The target is a VRR-NUC domain-containing protein. Its site is mostly helical, combining the charged N-terminal region with a short stretch near the C-terminus.

Target sequence: MRESEIERRLAVSVKKMGGMAVKFTSPGLDGVPDRIVLLPGRKIAFVELKAPGKKPRPLQVKRMRQLKSLGFPVYVVDGVEQIGGVLDEICAT

Starting antibody Fv: VH: EVQLVESGGGLVQPGRSLRLSCTASGFTFSDYAIDWVRQAPGKGLEWVAEIETPDVYDHTEYAESVKGRFTISRDDSKSIVYLQMNSLRTEDTALYYCTREDRVDGKPGIYNYMDVWGKGTTVTVSS VL: DIQMTQSPSSVSASVGDRVTITCRASQSIDTFLNWYQQKPGKAPKLLIYKASSLYSGVPSRFSGSGSGTDFTLTISSLQPEDFASYFCQQDYDKPLTFGGGTKVEME

Here is the predicted structure of the unmutated complex.
Amino acid sequence: MRESEIERRLAVSVKKMGGMAVKFTSPGLDGVPDRIVLLPGRKIAFVELKAPGKKPRPLQVKRMRQLKSLGFPVYVVDGVEQIGGVLDEICAT
Amino acid sequence: EVQLVESGGGLVQPGRSLRLSCTASGFTFSDYAIDWVRQAPGKGLEWVAEIETPDVYDHTEYAESVKGRFTISRDDSKSIVYLQMNSLRTEDTALYYCTREDRVDGKPGIYNYMDVWGKGTTVTVSS
Amino acid sequence: DIQMTQSPSSVSASVGDRVTITCRASQSIDTFLNWYQQKPGKAPKLLIYKASSLYSGVPSRFSGSGSGTDFTLTISSLQPEDFASYFCQQDYDKPLTFGGGTKVEME
């Protein structure tokens, strides 16, 4: 599975739902998730995209735990089959 | 009635170029990705290229066998998809189908299938 | 690239027979599998999507099953109009790839 195909399907689906899947960067904070998903109704989640067999680095795991402790949903997606469930969870919040 | 009609096929020599057209009617063209799929005589189906909708900036994908030689493009004002085929080879000889890629109800853009096919246009590349 | 292996390559059958066609993916594709029917001289037609969902207007004698790597298309009682070639196609990753096809022909 190409990470770029996961990214493309995520972006297409989010856009057709009226949202935005934007690249997340923070020069002052290393290891942040790759994407922020924004959906109508103030729905927000952080998403780390990985090719199959790739795992988040230790610093990325730390950052994801920090974001979760603040109450934000955080997901790791490494297959297109996961996208539908992730978006369902984001919409339910 | 939903319809795709291919044109522009013909007999060409190796190394030459050809442009295929696919004209769509009966549906909102800008909502659908379009694919080219080819079938060599007596052979199976081979996916060639895809062009996405304008809302994802007409993203394109190509089979490795055609990458760098073929270019897919779309003109949504005319409801036409083009396949520009450069540096043609004998192995490009096939019937070329234009297809509409649709999506499963619910989460658009995750599960996709080719639900509408044209009749195809024949490309023969020979000396 | 995800390779799709179809078997058998052909089958001879009579009207009323149960016909089973299999498709194997070189890696897990979850349920991202479609089935198409192609009659001689015609474009393919979609039969089954998402491994097991029947496309609109397709007769209920067609059914699909499987997930992961192993998939099956079944025609429960073959009709005269079902003599055709059948192709599976994975929608899991690019490049999109088809099985080699199975020709169902009259005995």

Residues labelled VH or VL belong to the binder and all others to the target, with numbering sequential along each chain rather than by an antibody scheme. All structures and binding effects are model predictions, and experiments might show otherwise.

The first step swaps D to K at VL position 30, and predicted affinity decreases sharply. The original CDR-L1 aspartate rests against E81, whereas the lysine variant cannot be placed reliably on the target. A positive charge might seem to suit a neighbouring glutamate, so this contact does not explain the loss.

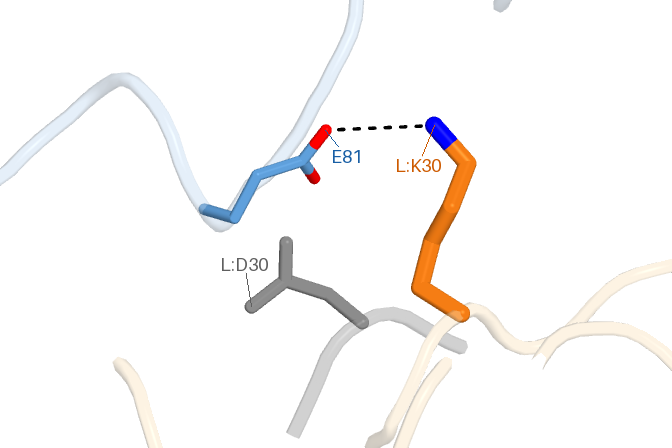
D to K at VL position 30 beside E81, with the old side chain gray, the new one orange and target residues blue. Here and below, any dashes link polar atoms that lie close in one sampled model; the text follows the consensus of the predictions, so the two can differ.

Step two, R to Y at VH position 103, is predicted to impair binding severely. This CDR-H3 arginine lies against K16 despite their shared charge. Tyrosine would remove that repulsion, yet no dependable complex emerges, and the cause remains unclear.

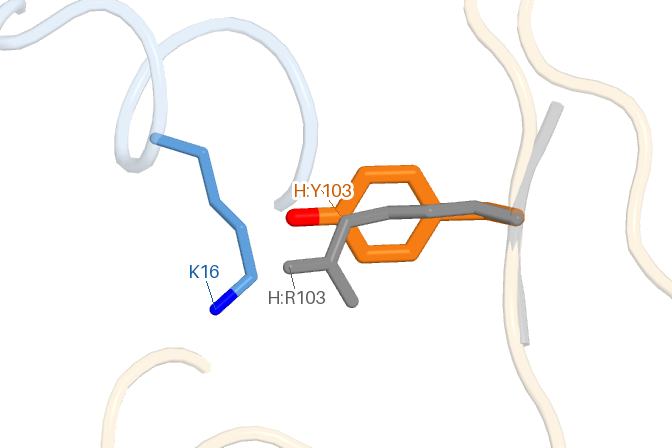
R to Y at VH position 103 near K16, with the variant overlaid on the earlier pose.

Step three combines I to D at VH position 110 with D to K at VL position 30 and greatly underperforms the start in silico. VH I110, in CDR-H3, touches I83 and makes a backbone hydrogen bond to R9, while VL D30 meets E81. The variant's placement is uncertain. Aspartate probably suits the nonpolar I83 contact poorly, but the VL swap already causes a large loss alone.

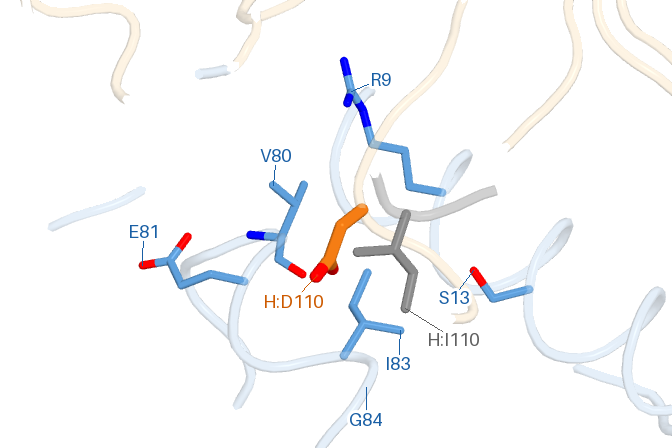
I to D at VH position 110 among R9, S13, V80 and I83.

With P to Q at VH position 108 in step four, predicted affinity decreases steeply. The proline contacts K16 and forms a backbone hydrogen bond to S13, but glutamine leaves no trustworthy binding mode. Proline restricts backbone rotation, so it may hold CDR-H3 in a shape that fits the helix.

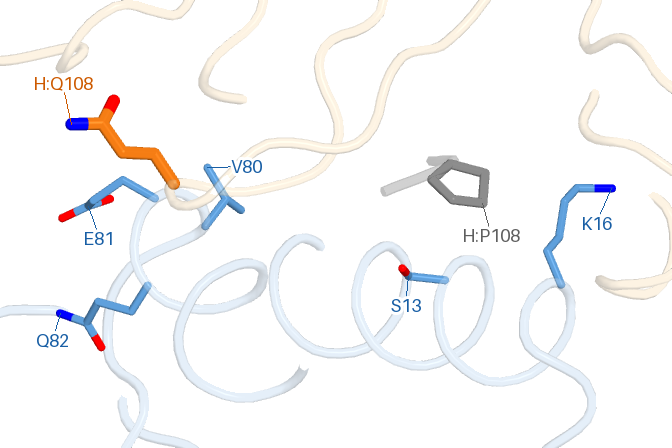
P to Q at VH position 108, superimposed on the earlier pose near S13, K16 and V80.

Step five pairs I to M at VH position 34 with D to Y at VL position 30 and outperforms the start in silico. Neither residue at VH position 34, in CDR-H1, contacts the target consistently. VL Y30 keeps the packing against E81 and adds a hydrogen bond to it. Nearby, VL Y92 gains a backbone hydrogen bond to R9, although VL D91 loses its R9 salt bridge and VH R103 its K16 packing. Replacing an acid beside E81 with a neutral ring plausibly helps, but neither swap is tested alone. Both are carried forward.

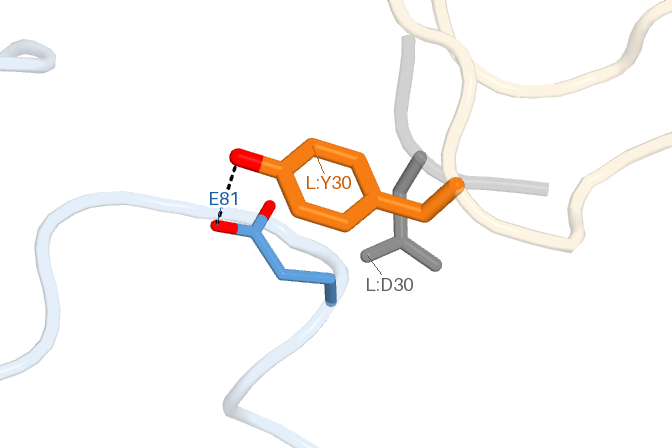
D to Y at VL position 30 next to E81.

In step six, I to D at VH position 110 and K to E at VL position 94 are predicted to impair binding heavily relative to the best design so far. VH I110 sits against S13 and I83, and VL K94, in CDR-L3, forms a salt bridge with E5 close to R8 and R9. The variant has no reliable orientation. Burying an aspartate or turning the E5 attraction into repulsion could each be responsible.

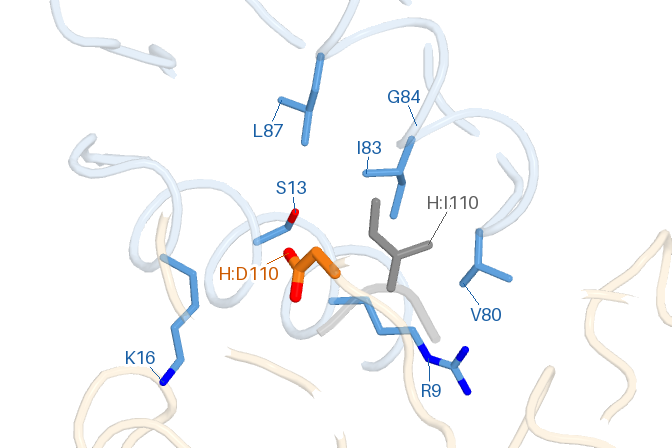
I to D at VH position 110, laid over the earlier pose with R9, S13 and I83.

Step seven swaps K to N at VH position 107 and Y to T at VL position 92, and predicted affinity decreases markedly. VH K107 pairs with D88 and hydrogen-bonds to the G84 backbone. VL Y92 covers M1 and V80 and hydrogen-bonds to E81. The shorter replacements may fail to reach these partners, though the modelled complex is too uncertain to tell.

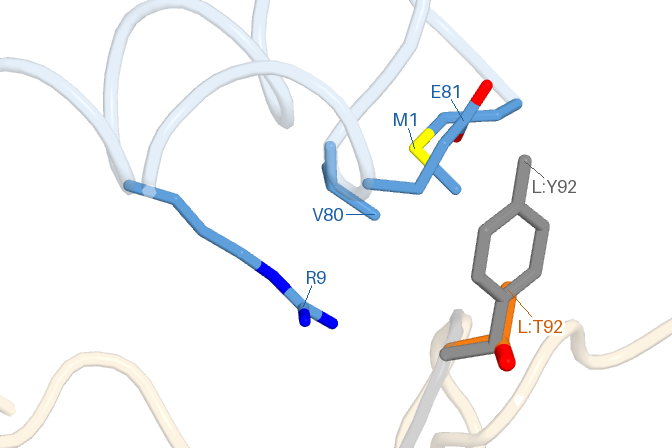
Y to T at VL position 92, overlaid on the earlier pose beside M1, R9, V80 and E81.

Step eight swaps N to F at VH position 112, and predicted affinity increases. The CDR-H3 asparagine offers a hydrogen bond to R9, whereas phenylalanine lies across R8, R9 and V12. Its ring probably suits the nonpolar surface formed by valine and the arginine stems. The binder also shifts: VH D55 gains a salt bridge with K15 and VH V56 reaches A11 and K15, while VH H59 leaves R8. This becomes the best design so far.

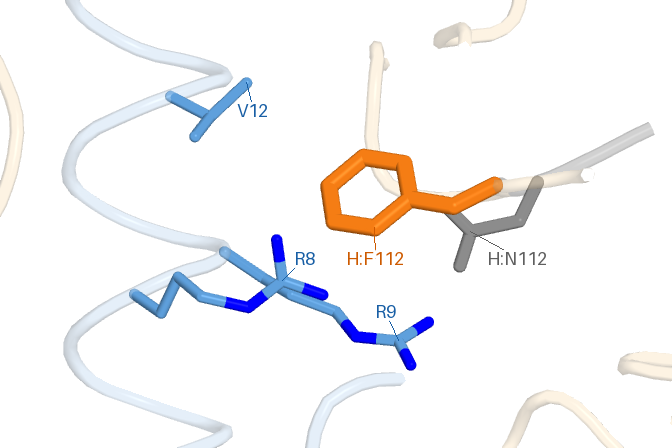
N to F at VH position 112 with R8, R9 and V12.

E to W at VH position 101, in step nine, underperforms by a wide margin in silico. The CDR-H3 glutamate forms a salt bridge with R8, but tryptophan only grazes K16. New contacts elsewhere, including a salt bridge from VH D102 to K16, do not compensate, suggesting that charge pairing with R8 matters more here than bulk.

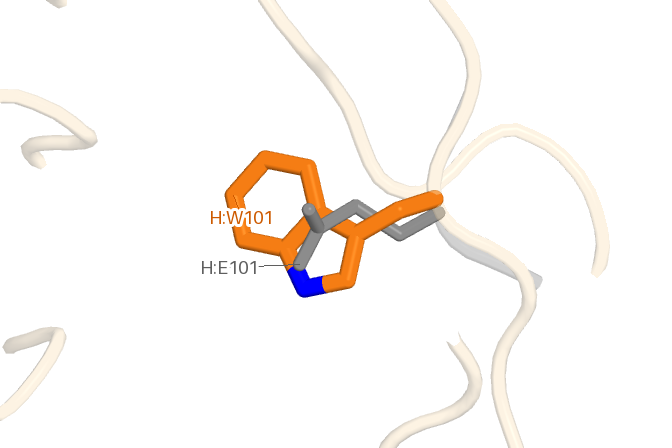
E to W at VH position 101, with the old binder laid onto the new pose.

Step ten, Y to I at VL position 92, is predicted to impair binding. The CDR-L3 tyrosine touches M1, V80 and E81 and hydrogen-bonds to E81, while isoleucine retains only M1. The longer, hydroxyl-bearing ring appears better able to span both parts of the site.

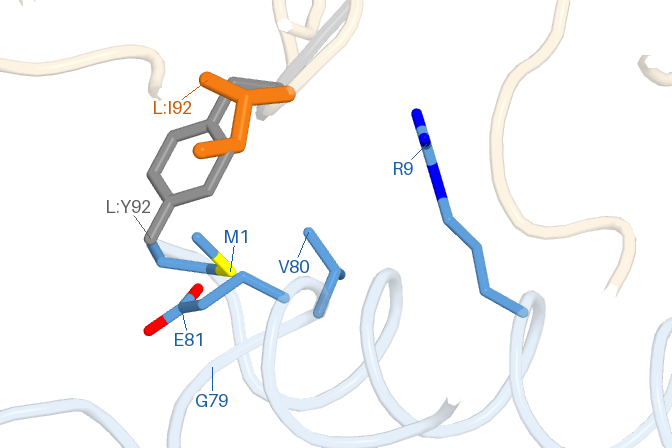
Y to I at VL position 92 near M1, R9, V80 and E81.

In step eleven, Y to F at VL position 30 leaves predicted affinity essentially unchanged. Phenylalanine still leans on E81 without the hydrogen bond, which suggests that the hydroxyl contributes little. The best design so far keeps tyrosine.

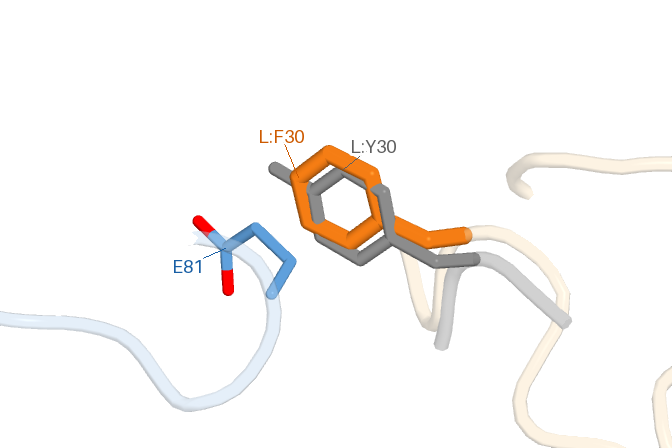
Y to F at VL position 30 alongside E81.

Step twelve, G to L at VH position 109, performs about as well in silico as the best design so far. The backbone hydrogen bond to S13 persists and leucine adds packing against S13 and K16, while VH R103 loses its K16 contact. These changes may offset each other, and glycine stays.

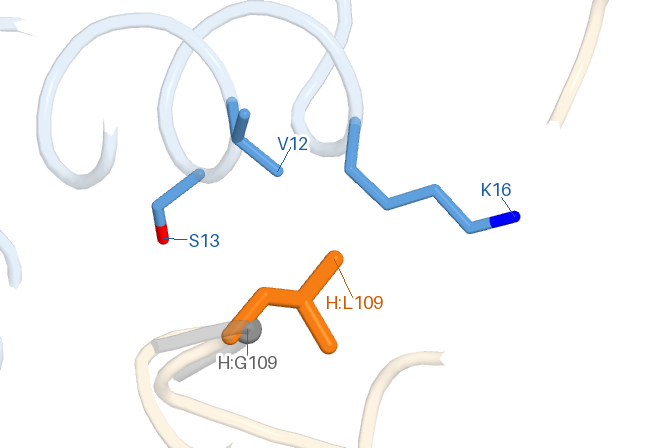
G to L at VH position 109 beside V12, S13 and K16.

Step thirteen combines Y to L at VH position 57 with R to Y at VH position 103 and is predicted to improve binding. In CDR-H2, leucine gives up hydrogen bonds to E7 and the S4 backbone, keeps the packing against E7 and R8, and adds A11. VH Y103 retains V12, loses K16 and removes a positive charge near R8. VH H59 also returns to R8. Better nonpolar fit and less repulsion may both contribute. Since VH Y103 alone fares badly in step two, its effect may depend on the surrounding design, or VH L57 may outweigh its cost. Both swaps are kept.

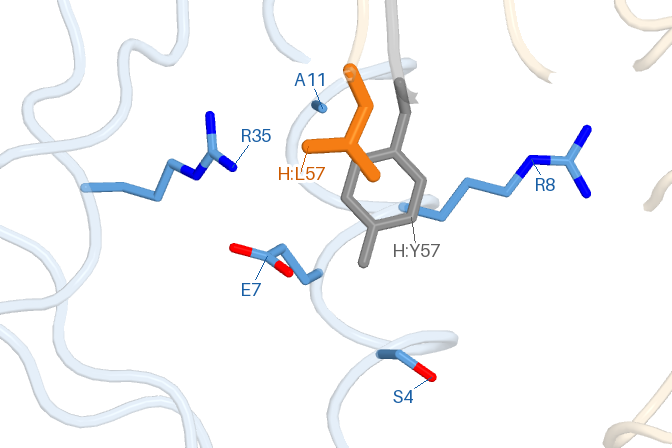
Y to L at VH position 57 among S4, E7, R8 and A11.

With F to L at VL position 32 in step fourteen, predicted affinity decreases greatly. This CDR-L1 phenylalanine only brushes M1 and R9, and leucine brushes R9 alone, so direct contacts hardly explain the loss. VH I110 also stops packing against R9, hinting that the ring supports CDR-H3.

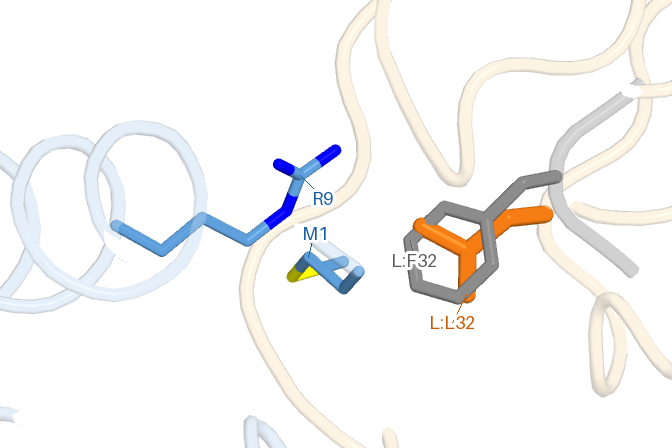
F to L at VL position 32 near M1 and R9.

Step fifteen, I to D at VH position 110 with F to N at VH position 112, strongly underperforms in silico. Both original side chains cover R9 and V12, and VH F112 also meets R8. The polar replacements yield no credible docking arrangement, plausibly because they strip away this shared hydrophobic cover.

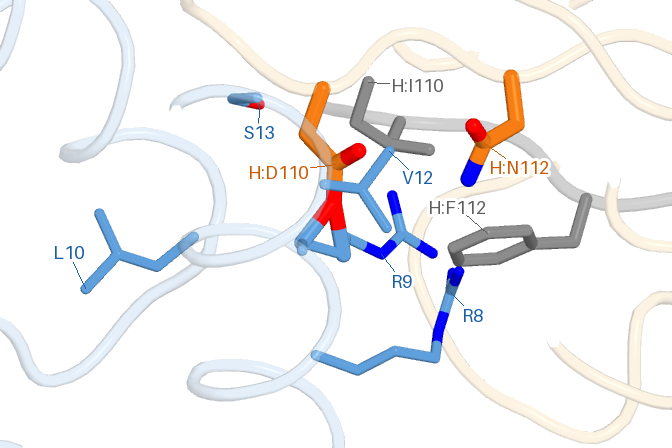
I to D at VH position 110 and F to N at VH position 112, with R8, R9, V12 and S13.

The best design overall comes from step thirteen and far outperforms the start in silico, with a confidently modelled interface. It differs from the start by VH M34, L57, Y103 and F112 and by VL Y30.

Final design: VH: EVQLVESGGGLVQPGRSLRLSCTASGFTFSDYAMDWVRQAPGKGLEWVAEIETPDVLDHTEYAESVKGRFTISRDDSKSIVYLQMNSLRTEDTALYYCTREDYVDGKPGIYFYMDVWGKGTTVTVSS VL: DIQMTQSPSSVSASVGDRVTITCRASQSIYTFLNWYQQKPGKAPKLLIYKASSLYSGVPSRFSGSGSGTDFTLTISSLQPEDFASYFCQQDYDKPLTFGGGTKVEME

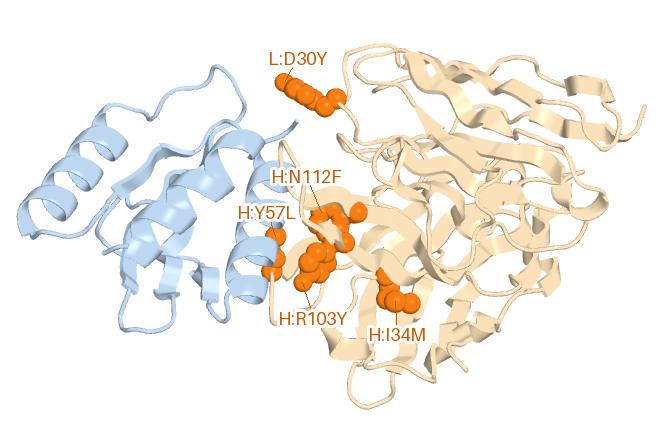
The whole final complex, with the target pale blue, the binder pale orange and side chains that differ from the start as orange spheres.

For this target, the predictions favor hydrophobic cover over the helix face bearing R8, R9, A11 and V12. That means an aromatic ring at VH position 112 and aliphatic side chains at VH positions 56 and 110, with VH L57 and Y103 favored only as a pair. Around this patch they favor complementary charges: VH E50, E52 and E101 for R8, VH D105 for K16, VL D91 for R9, VL D93 for R2 and VL K94 for E5. Of these, only VH E101 is tested alone.

They also favor proline at VH position 108 and aromatic rings at VL positions 30, 32 and 92, with tyrosine and phenylalanine about equal at VL position 30. The swaps to avoid are those that put lysine there, shrink the other two VL rings, or trade the VH E101 charge for bulk. Aspartate at VH position 110 is disfavored in every combination tried, although its own effect is never isolated.